Scientist: The target is uS9, a protein of the small ribosomal subunit. Its sequence is: MAQIIPTSQKGTKDKKRIEFLATGKRKNSIARVRLSSGDGTMVINERPLSTYFGRATLQMLVRQPFEETGTAGKFNVNVNVCGGGLSGQAGAVRHGISRALLKMNLDLRKPLKTAGFLTRDAREKERRKVGCRKARRRPQYSKR

The starting nanobody is: EVQLVESGGGLVQAGGSLRLSCVASGITVSDDVMAWYRQPPGNERDWVATIFEEVELYADSVKGRFTVSRDNAKNTLYLQMNSLEPEDTATYYCWDRQNEIWGQGTLVTVSS

This is the structural model for those sequences.
Amino acid sequence: MAQIIPTSQKGTKDKKRIEFLATGKRKNSIARVRLSSGDGTMVINERPLSTYFGRATLQMLVRQPFEETGTAGKFNVNVNVCGGGLSGQAGAVRHGISRALLKMNLDLRKPLKTAGFLTRDAREKERRKVGCRKARRRPQYSKR
Amino acid sequence: EVQLVESGGGLVQAGGSLRLSCVASGITVSDDVMAWYRQPPGNERDWVATIFEEVELYADSVKGRFTVSRDNAKNTLYLQMNSLEPEDTATYYCWDRQNEIWGQGTLVTVSS
């Protein structure tokens, strides 16, 4: 007989969990990621991670952002992914998880960027924070 | 509308303890991702700790010495700082992820 342990309910609110939403992309694959606190459960297209991605290398790709940030076992992940093949989908999922972790904690950017799990947003240039975005992209034509 | 007010800073001897408070209004701390940052004099703001739901994350430099917590009834975030070192001297800021709002900061000075 399975019994519900009350302590897990106290640590995880049943309907008011904070979710971090992000989209990950790789080639033709798009992954919509929902990240929340939990015990490490990973669900892809309504299937467990190991069932959806049968190859261990693809499963490892999905887990990498949590390992690089020291957050393994602290989050549940629910992903809807479509398009492309399984390898591209695993990459899209990794990208989406990495972006969702950033929405949770900005300081995770350094390990995620160094590991190569983030792609630079096309609208965000390296000079954006200092107000030089416009000048970098397409300077106005000037008669000189 | 959203406001975060830090307090509890002050002068303390090395090895001592302080508890910082951050009273929030316009948000519910238990429904948000809350964090502490600090800015040492002449340096950039550094991450200290993050809390949401049952998750607590700490920067390596403060693990084992600092504890982040909250009191939902008072809508208040806390940072318990133990075994303080002079390198912990900084202005400490409370931050919420949902609105990306900073508090005004509270100065902590740790003397030798």

Where does it sit?

Colleague: Mostly on a patch of strand, loop and helix that meets its CDR2. Binder F52 lies against the target's hydrophobic I18, F20, F75 and M104, while hydrogen bonds reach target S37, N105 and the backbones of I18 and K103. All structures and binding outcomes here are computer predictions, not measurements. Numbering is sequential along each chain, and the parent is the best design so far.

Scientist: What about E54->H/V55->S? Both original residues touch target S37, and E54 hydrogen-bonds to it.

Colleague: The mutant comes out far behind in the prediction, with no reliable pose to inspect. Disturbing both contacts with S37 may be the cause.

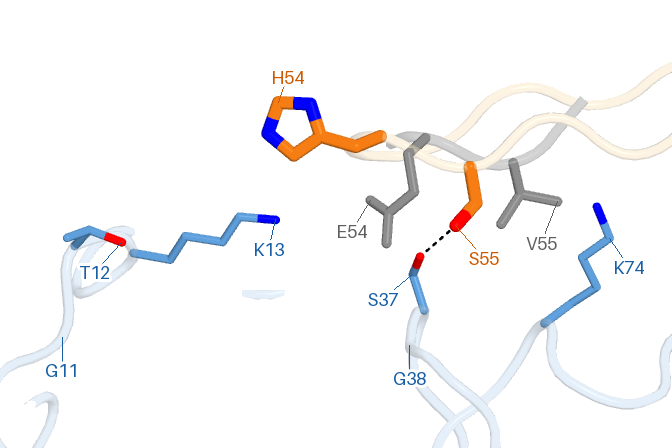
E54->H/V55->S near target S37, G38 and K74, with old side chains gray, new ones orange and target residues blue. Dashes in these pictures mark polar contacts in a single prediction; the discussion ignores those that don't recur across predictions.

Scientist: And L57->F/W95->R? L57 rests against target T71, K74 and M104; W95 in CDR3 has no consistent contact.

Colleague: That is predicted to weaken binding. The placement is uncertain, but phenylalanine may fit leucine's space poorly, or W95 may support the nanobody's own structure.

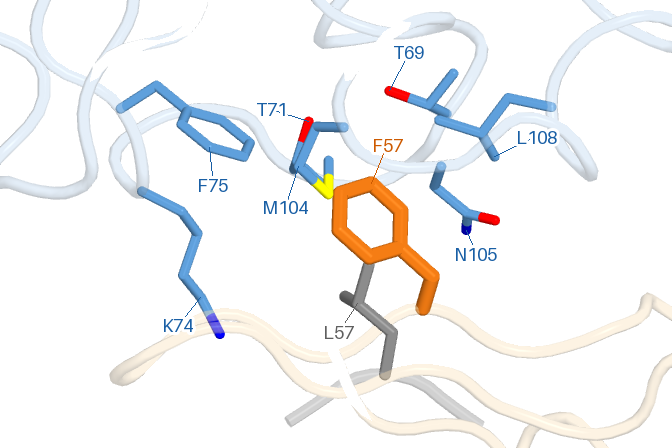
L57->F beside target T71, K74 and M104.

Scientist: In CDR1, D31 grazes target I18. In CDR3, R97 leans on target K103 and hydrogen-bonds to its backbone. What does D31->I/R97->G do?

Colleague: It is expected to hurt badly, and no clear pose emerges. Glycine has no side chain to reach K103 and loosens the loop, which could contribute.

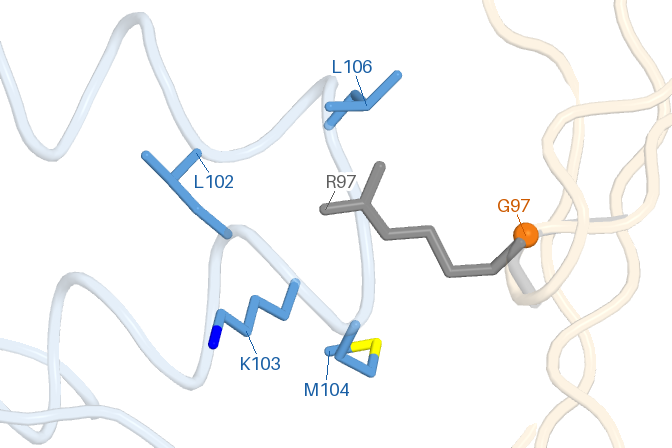
R97->G near target K103 and M104, overlaid on the parent's pose.

Scientist: How about D32->A/E53->W/E54->H? D32 has no stable partner, both glutamates hydrogen-bond to target S37, and E53 also bonds to the target backbone at I18.

Colleague: It is predicted to be very harmful. The new contacts are unclear, though two rings would probably struggle to reproduce those hydrogen bonds.

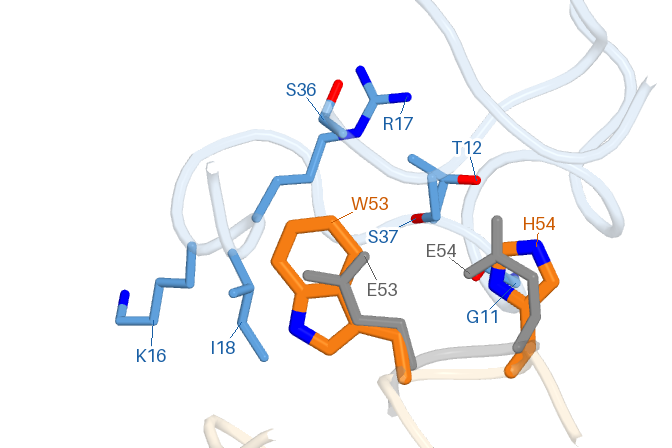
E53->W/E54->H near target I18 and S37, overlaid on the parent's pose.

Scientist: Take V33->F/R97->E. V33 brushes target F20 and M104, and R97 holds the backbone of target K103.

Colleague: The prediction puts it far behind, without a dependable pose. Unlike arginine, glutamate cannot donate a side-chain hydrogen bond to a backbone carbonyl, though the bulk of F33 could matter too.

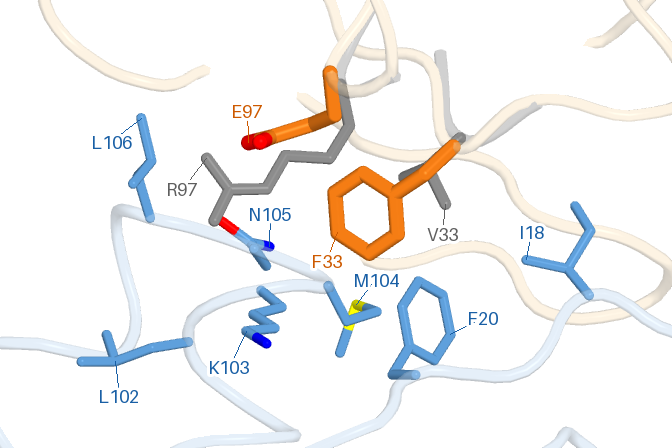
V33->F/R97->E near target F20 and K103, overlaid on the parent's pose.

Scientist: S30->Q/E54->Y changes a CDR1 residue with no lasting contact and a glutamate bonded to target S37. What happens?

Colleague: Binding is predicted to weaken. The geometry is unresolved, but this part of the target has many lysines, so losing a negative charge may be costly.

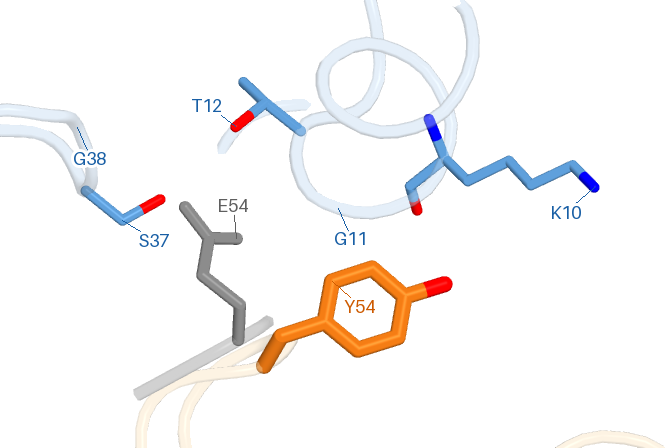
E54->Y near target K10, S37 and G38, overlaid on the parent's pose.

Scientist: What of L57->V/R97->G, where leucine meets target T71, K74 and M104, and arginine meets target K103?

Colleague: It is expected to hurt. With no trustworthy pose, I can only infer that the shorter residues fail to reach those partners.

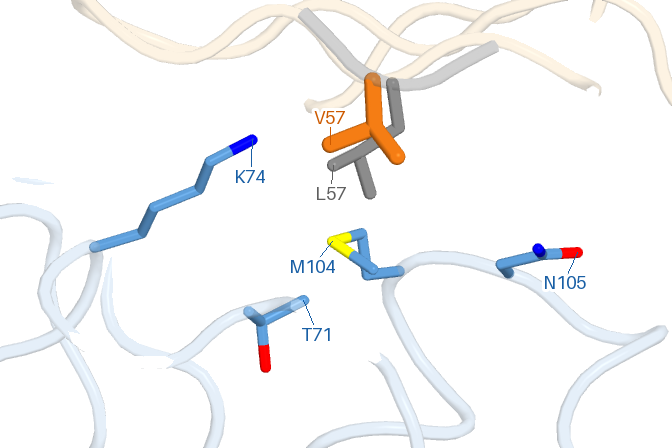
L57->V beside target T71, K74 and M104.

Scientist: And E56->K/R97->K? E56 in CDR2 only skims target K74, while R97 has its bond and packing at target K103.

Colleague: This comes out ahead in the prediction and becomes the parent. K56 makes a backbone hydrogen bond to K74, and K97, still a positively charged donor, keeps the bond to K103. Binder E54 loses its bond to target S37. The new backbone bond may explain the gain, but neither replacement is isolated.

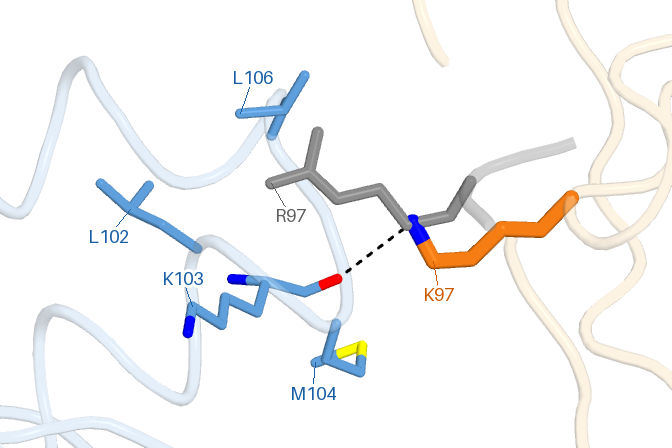
R97->K beside target L102, K103 and M104.

Scientist: In this parent, E53 touches target I18 and bonds to S37, while E54 just brushes target S37 and G38. What about E53->Y/E54->Y?

Colleague: It is predicted to weaken binding greatly, and the nanobody has no settled position. Two aromatics may crowd the area around S37 while removing useful charge.

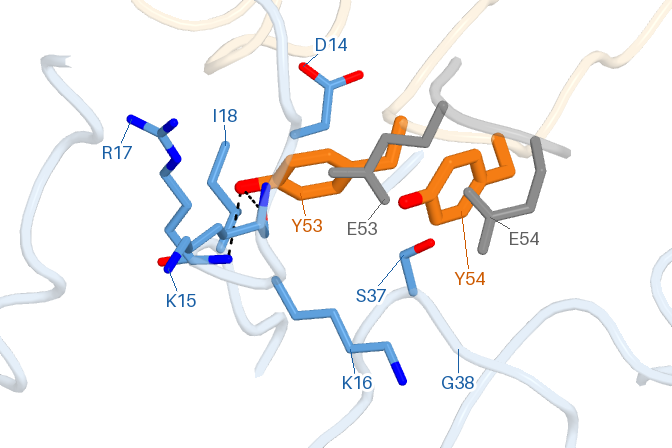
E53->Y/E54->Y near target I18, S37 and G38.

Scientist: Consider V33->F/K97->E/Q98->E. V33 now sits against target F20, K97 bonds to target K103, and Q98 has no regular partner.

Colleague: That is expected to hurt severely. No contacts can be read with confidence; crowding at F20 and a more acidic CDR3 are both possible causes.

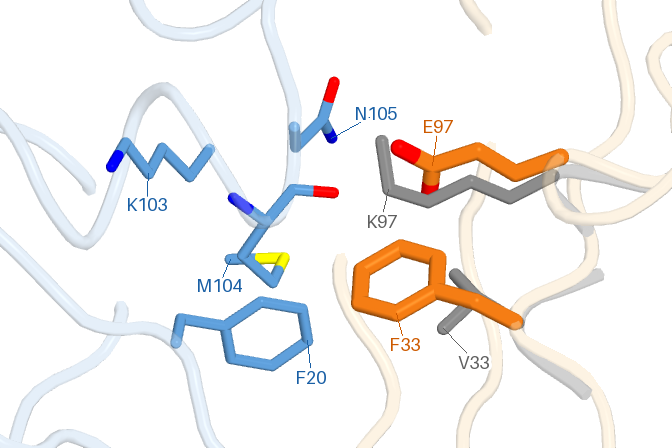
V33->F/K97->E near target F20 and K103, overlaid on the parent's pose.

Scientist: D31 now rests on target K16, and E54 lightly touches target S37 and G38. How does D31->Y/E54->L fare?

Colleague: It falls far behind in the prediction, with no convincing pose. Tyrosine may be too bulky, or E54's charge may matter even when it makes little direct contact.

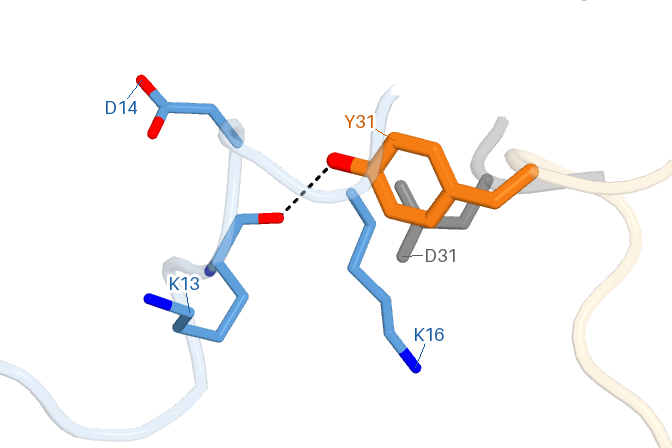
D31->Y near target K13, D14 and K16.

Scientist: What about just K97->E/Q98->E? Of those two, only K97 has a steady contact, the backbone of target K103.

Colleague: This is predicted to be very harmful too, so the loss does not require V33->F. The pose is uncertain, but losing the donor at 97 is a plausible cause, and the extra charge at 98 may add to it.

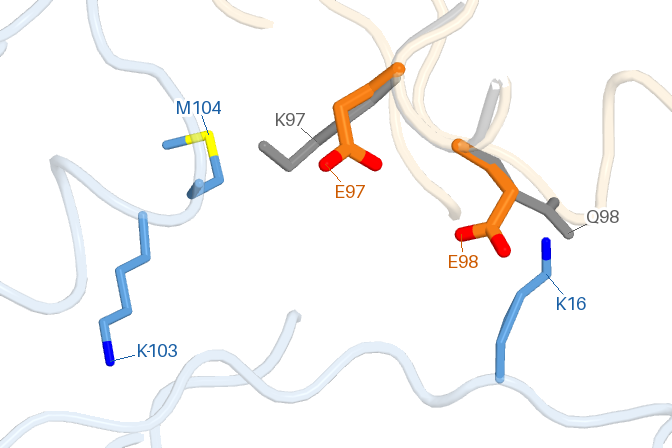
K97->E/Q98->E near target K16, K103 and M104, overlaid on the parent's pose.

Scientist: And D31->L/T50->I/K56->V? D31 touches target K16, T50 in CDR2 hydrogen-bonds to target N105, and K56 has its backbone bond to target K74.

Colleague: Together they are predicted to strengthen binding greatly, and this mutant becomes the parent. L31 lies against target K15, I50 trades the hydrogen bond for packing against N105, and V56 keeps the backbone bond, which needs no lysine side chain. Binder E54 also regains its bond to target S37. Better nonpolar packing, perhaps along the hydrocarbon stem of K15, could explain it, but the credit cannot be divided.

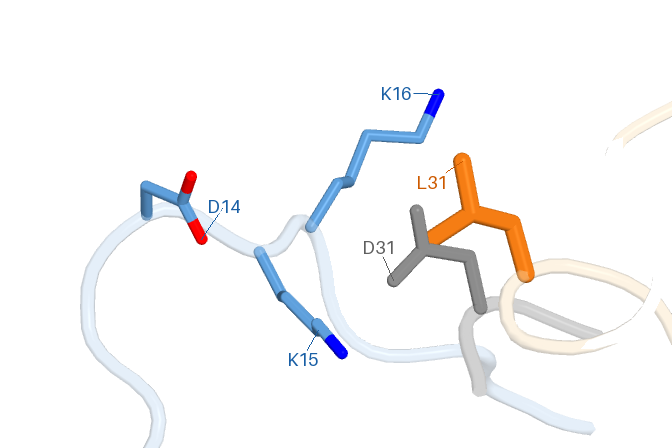
D31->L beside target D14, K15 and K16.

Scientist: What does I50->V/E54->I/V56->Y do? Those positions contact target N105, S37 and K74, respectively.

Colleague: It comes out far behind in the prediction and cannot be placed reliably. Isoleucine's side chain cannot hydrogen-bond to S37, though the smaller residue at 50 or the larger one at 56 may contribute.

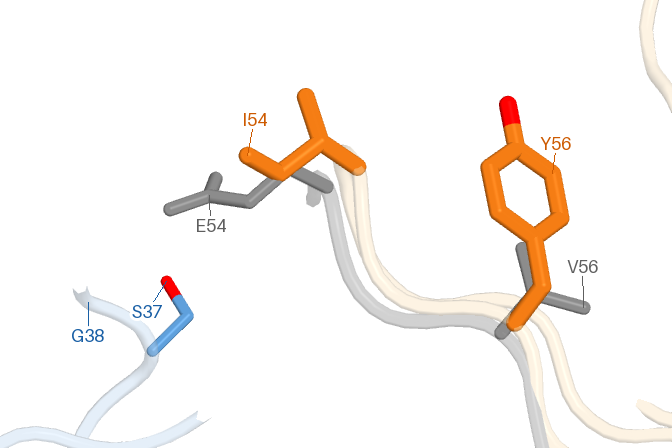
E54->I/V56->Y with target S37 and G38, overlaid on the parent's pose.

Scientist: How about V33->L/E53->N? Both residues touch target I18, and E53 bonds to its backbone and to target S37.

Colleague: It is expected to hurt a great deal. L33 reaches target I18 and F20, but N53 keeps only the S37 bond. Binder V56 loses its bond to target K74, although F52 and L57 gain contacts with target S36 and F75. Asparagine is probably too short to bridge I18 and S37, and the added packing apparently does not compensate.

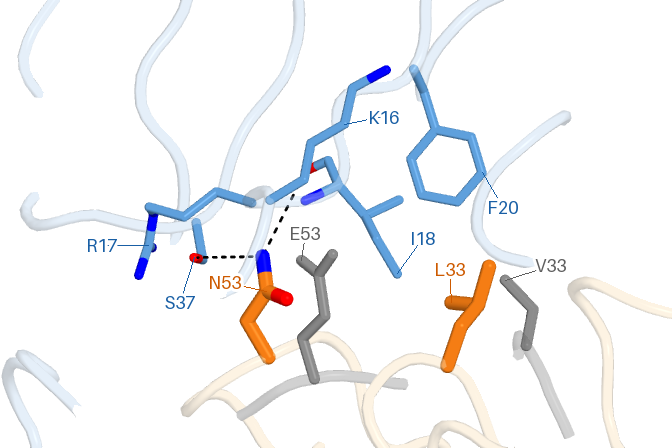
V33->L/E53->N beside target I18, F20 and S37.

Scientist: Take L31->M/D32->N/F52->L. L31 meets target K15, D32 grazes target I18, and F52 sits among target F20, F75 and M104.

Colleague: Binding is predicted to weaken sharply. M31 shifts to target K16, N32 still grazes I18, and L52 keeps all three partners and adds I18. Binder V55 gains target K74, while framework W47 loses target N105. These contacts don't explain so large a loss; perhaps leucine fills the aromatic patch less well than a flat ring.

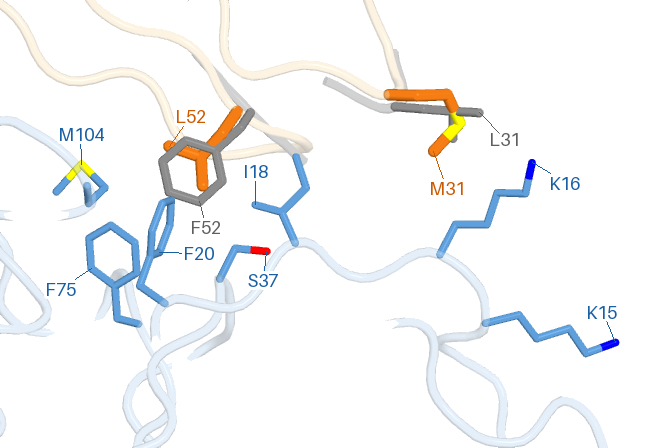
L31->M/F52->L near target K15, K16, F20, F75 and M104.

Scientist: And I50->L/F52->Y/Q98->G? I50 touches target N105, F52 occupies that same patch, and Q98 has no persistent contact.

Colleague: The combination is predicted to be very harmful, and its pose is unresolved. Burying tyrosine's hydroxyl among hydrophobic residues could be costly, as could different branching at 50 or a looser CDR3.

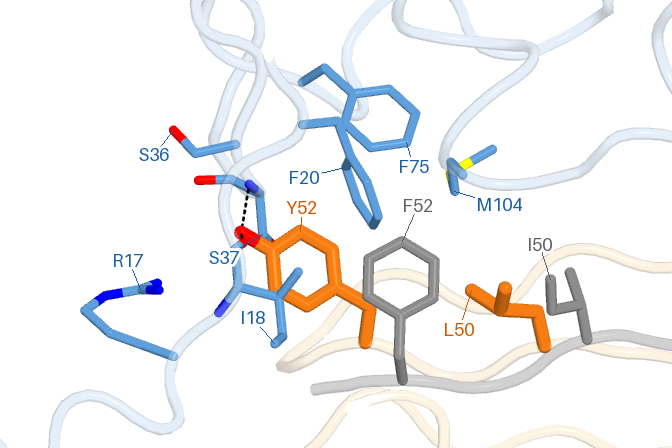
I50->L/F52->Y near target F20, F75 and M104.

Scientist: Which design is best overall?

Colleague: The one carrying D31->L/T50->I/E56->V/R97->K, which comes out far ahead of the start in the prediction and has a confidently modelled interface. Its sequence is: EVQLVESGGGLVQAGGSLRLSCVASGITVSLDVMAWYRQPPGNERDWVAIIFEEVVLYADSVKGRFTVSRDNAKNTLYLQMNSLEPEDTATYYCWDKQNEIWGQGTLVTVSS

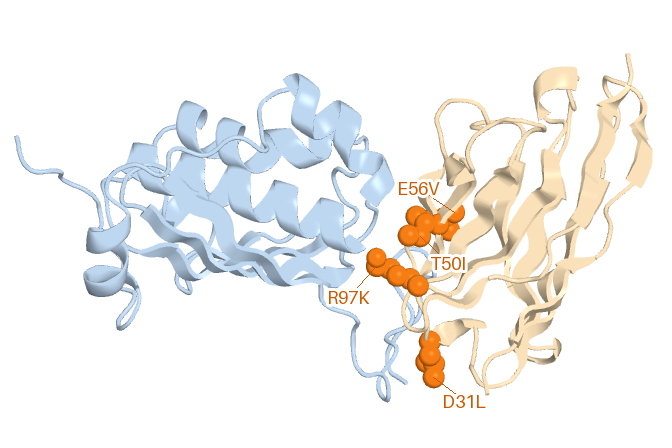
The whole final complex, with the target pale blue, the binder pale orange and side chains that differ from the start as orange spheres.

Scientist: So what does this target want from a binder?

Colleague: The predictions favor an interface carried by CDR2. At its center are phenylalanine at 52, against target F20, F75 and M104, and leucine at 57, against target T71, K74 and M104. Glutamates at 53 and 54 bond to target S37, with 53 long enough to reach the I18 backbone as well. Around them, the favored design has aliphatic residues at 31, 33, 50 and 55, and a backbone bond from 56 to target K74 that lysine or valine can supply. A positively charged donor at 97 meets the backbone of target K103, while framework Y37 and W47 engage target D107.

The predictions disfavor mutants that replace either of those glutamates, alter F52 or L57, enlarge V33, or put glycine or glutamate at 97. Since every mutant combines replacements, each preference for a single position remains an inference.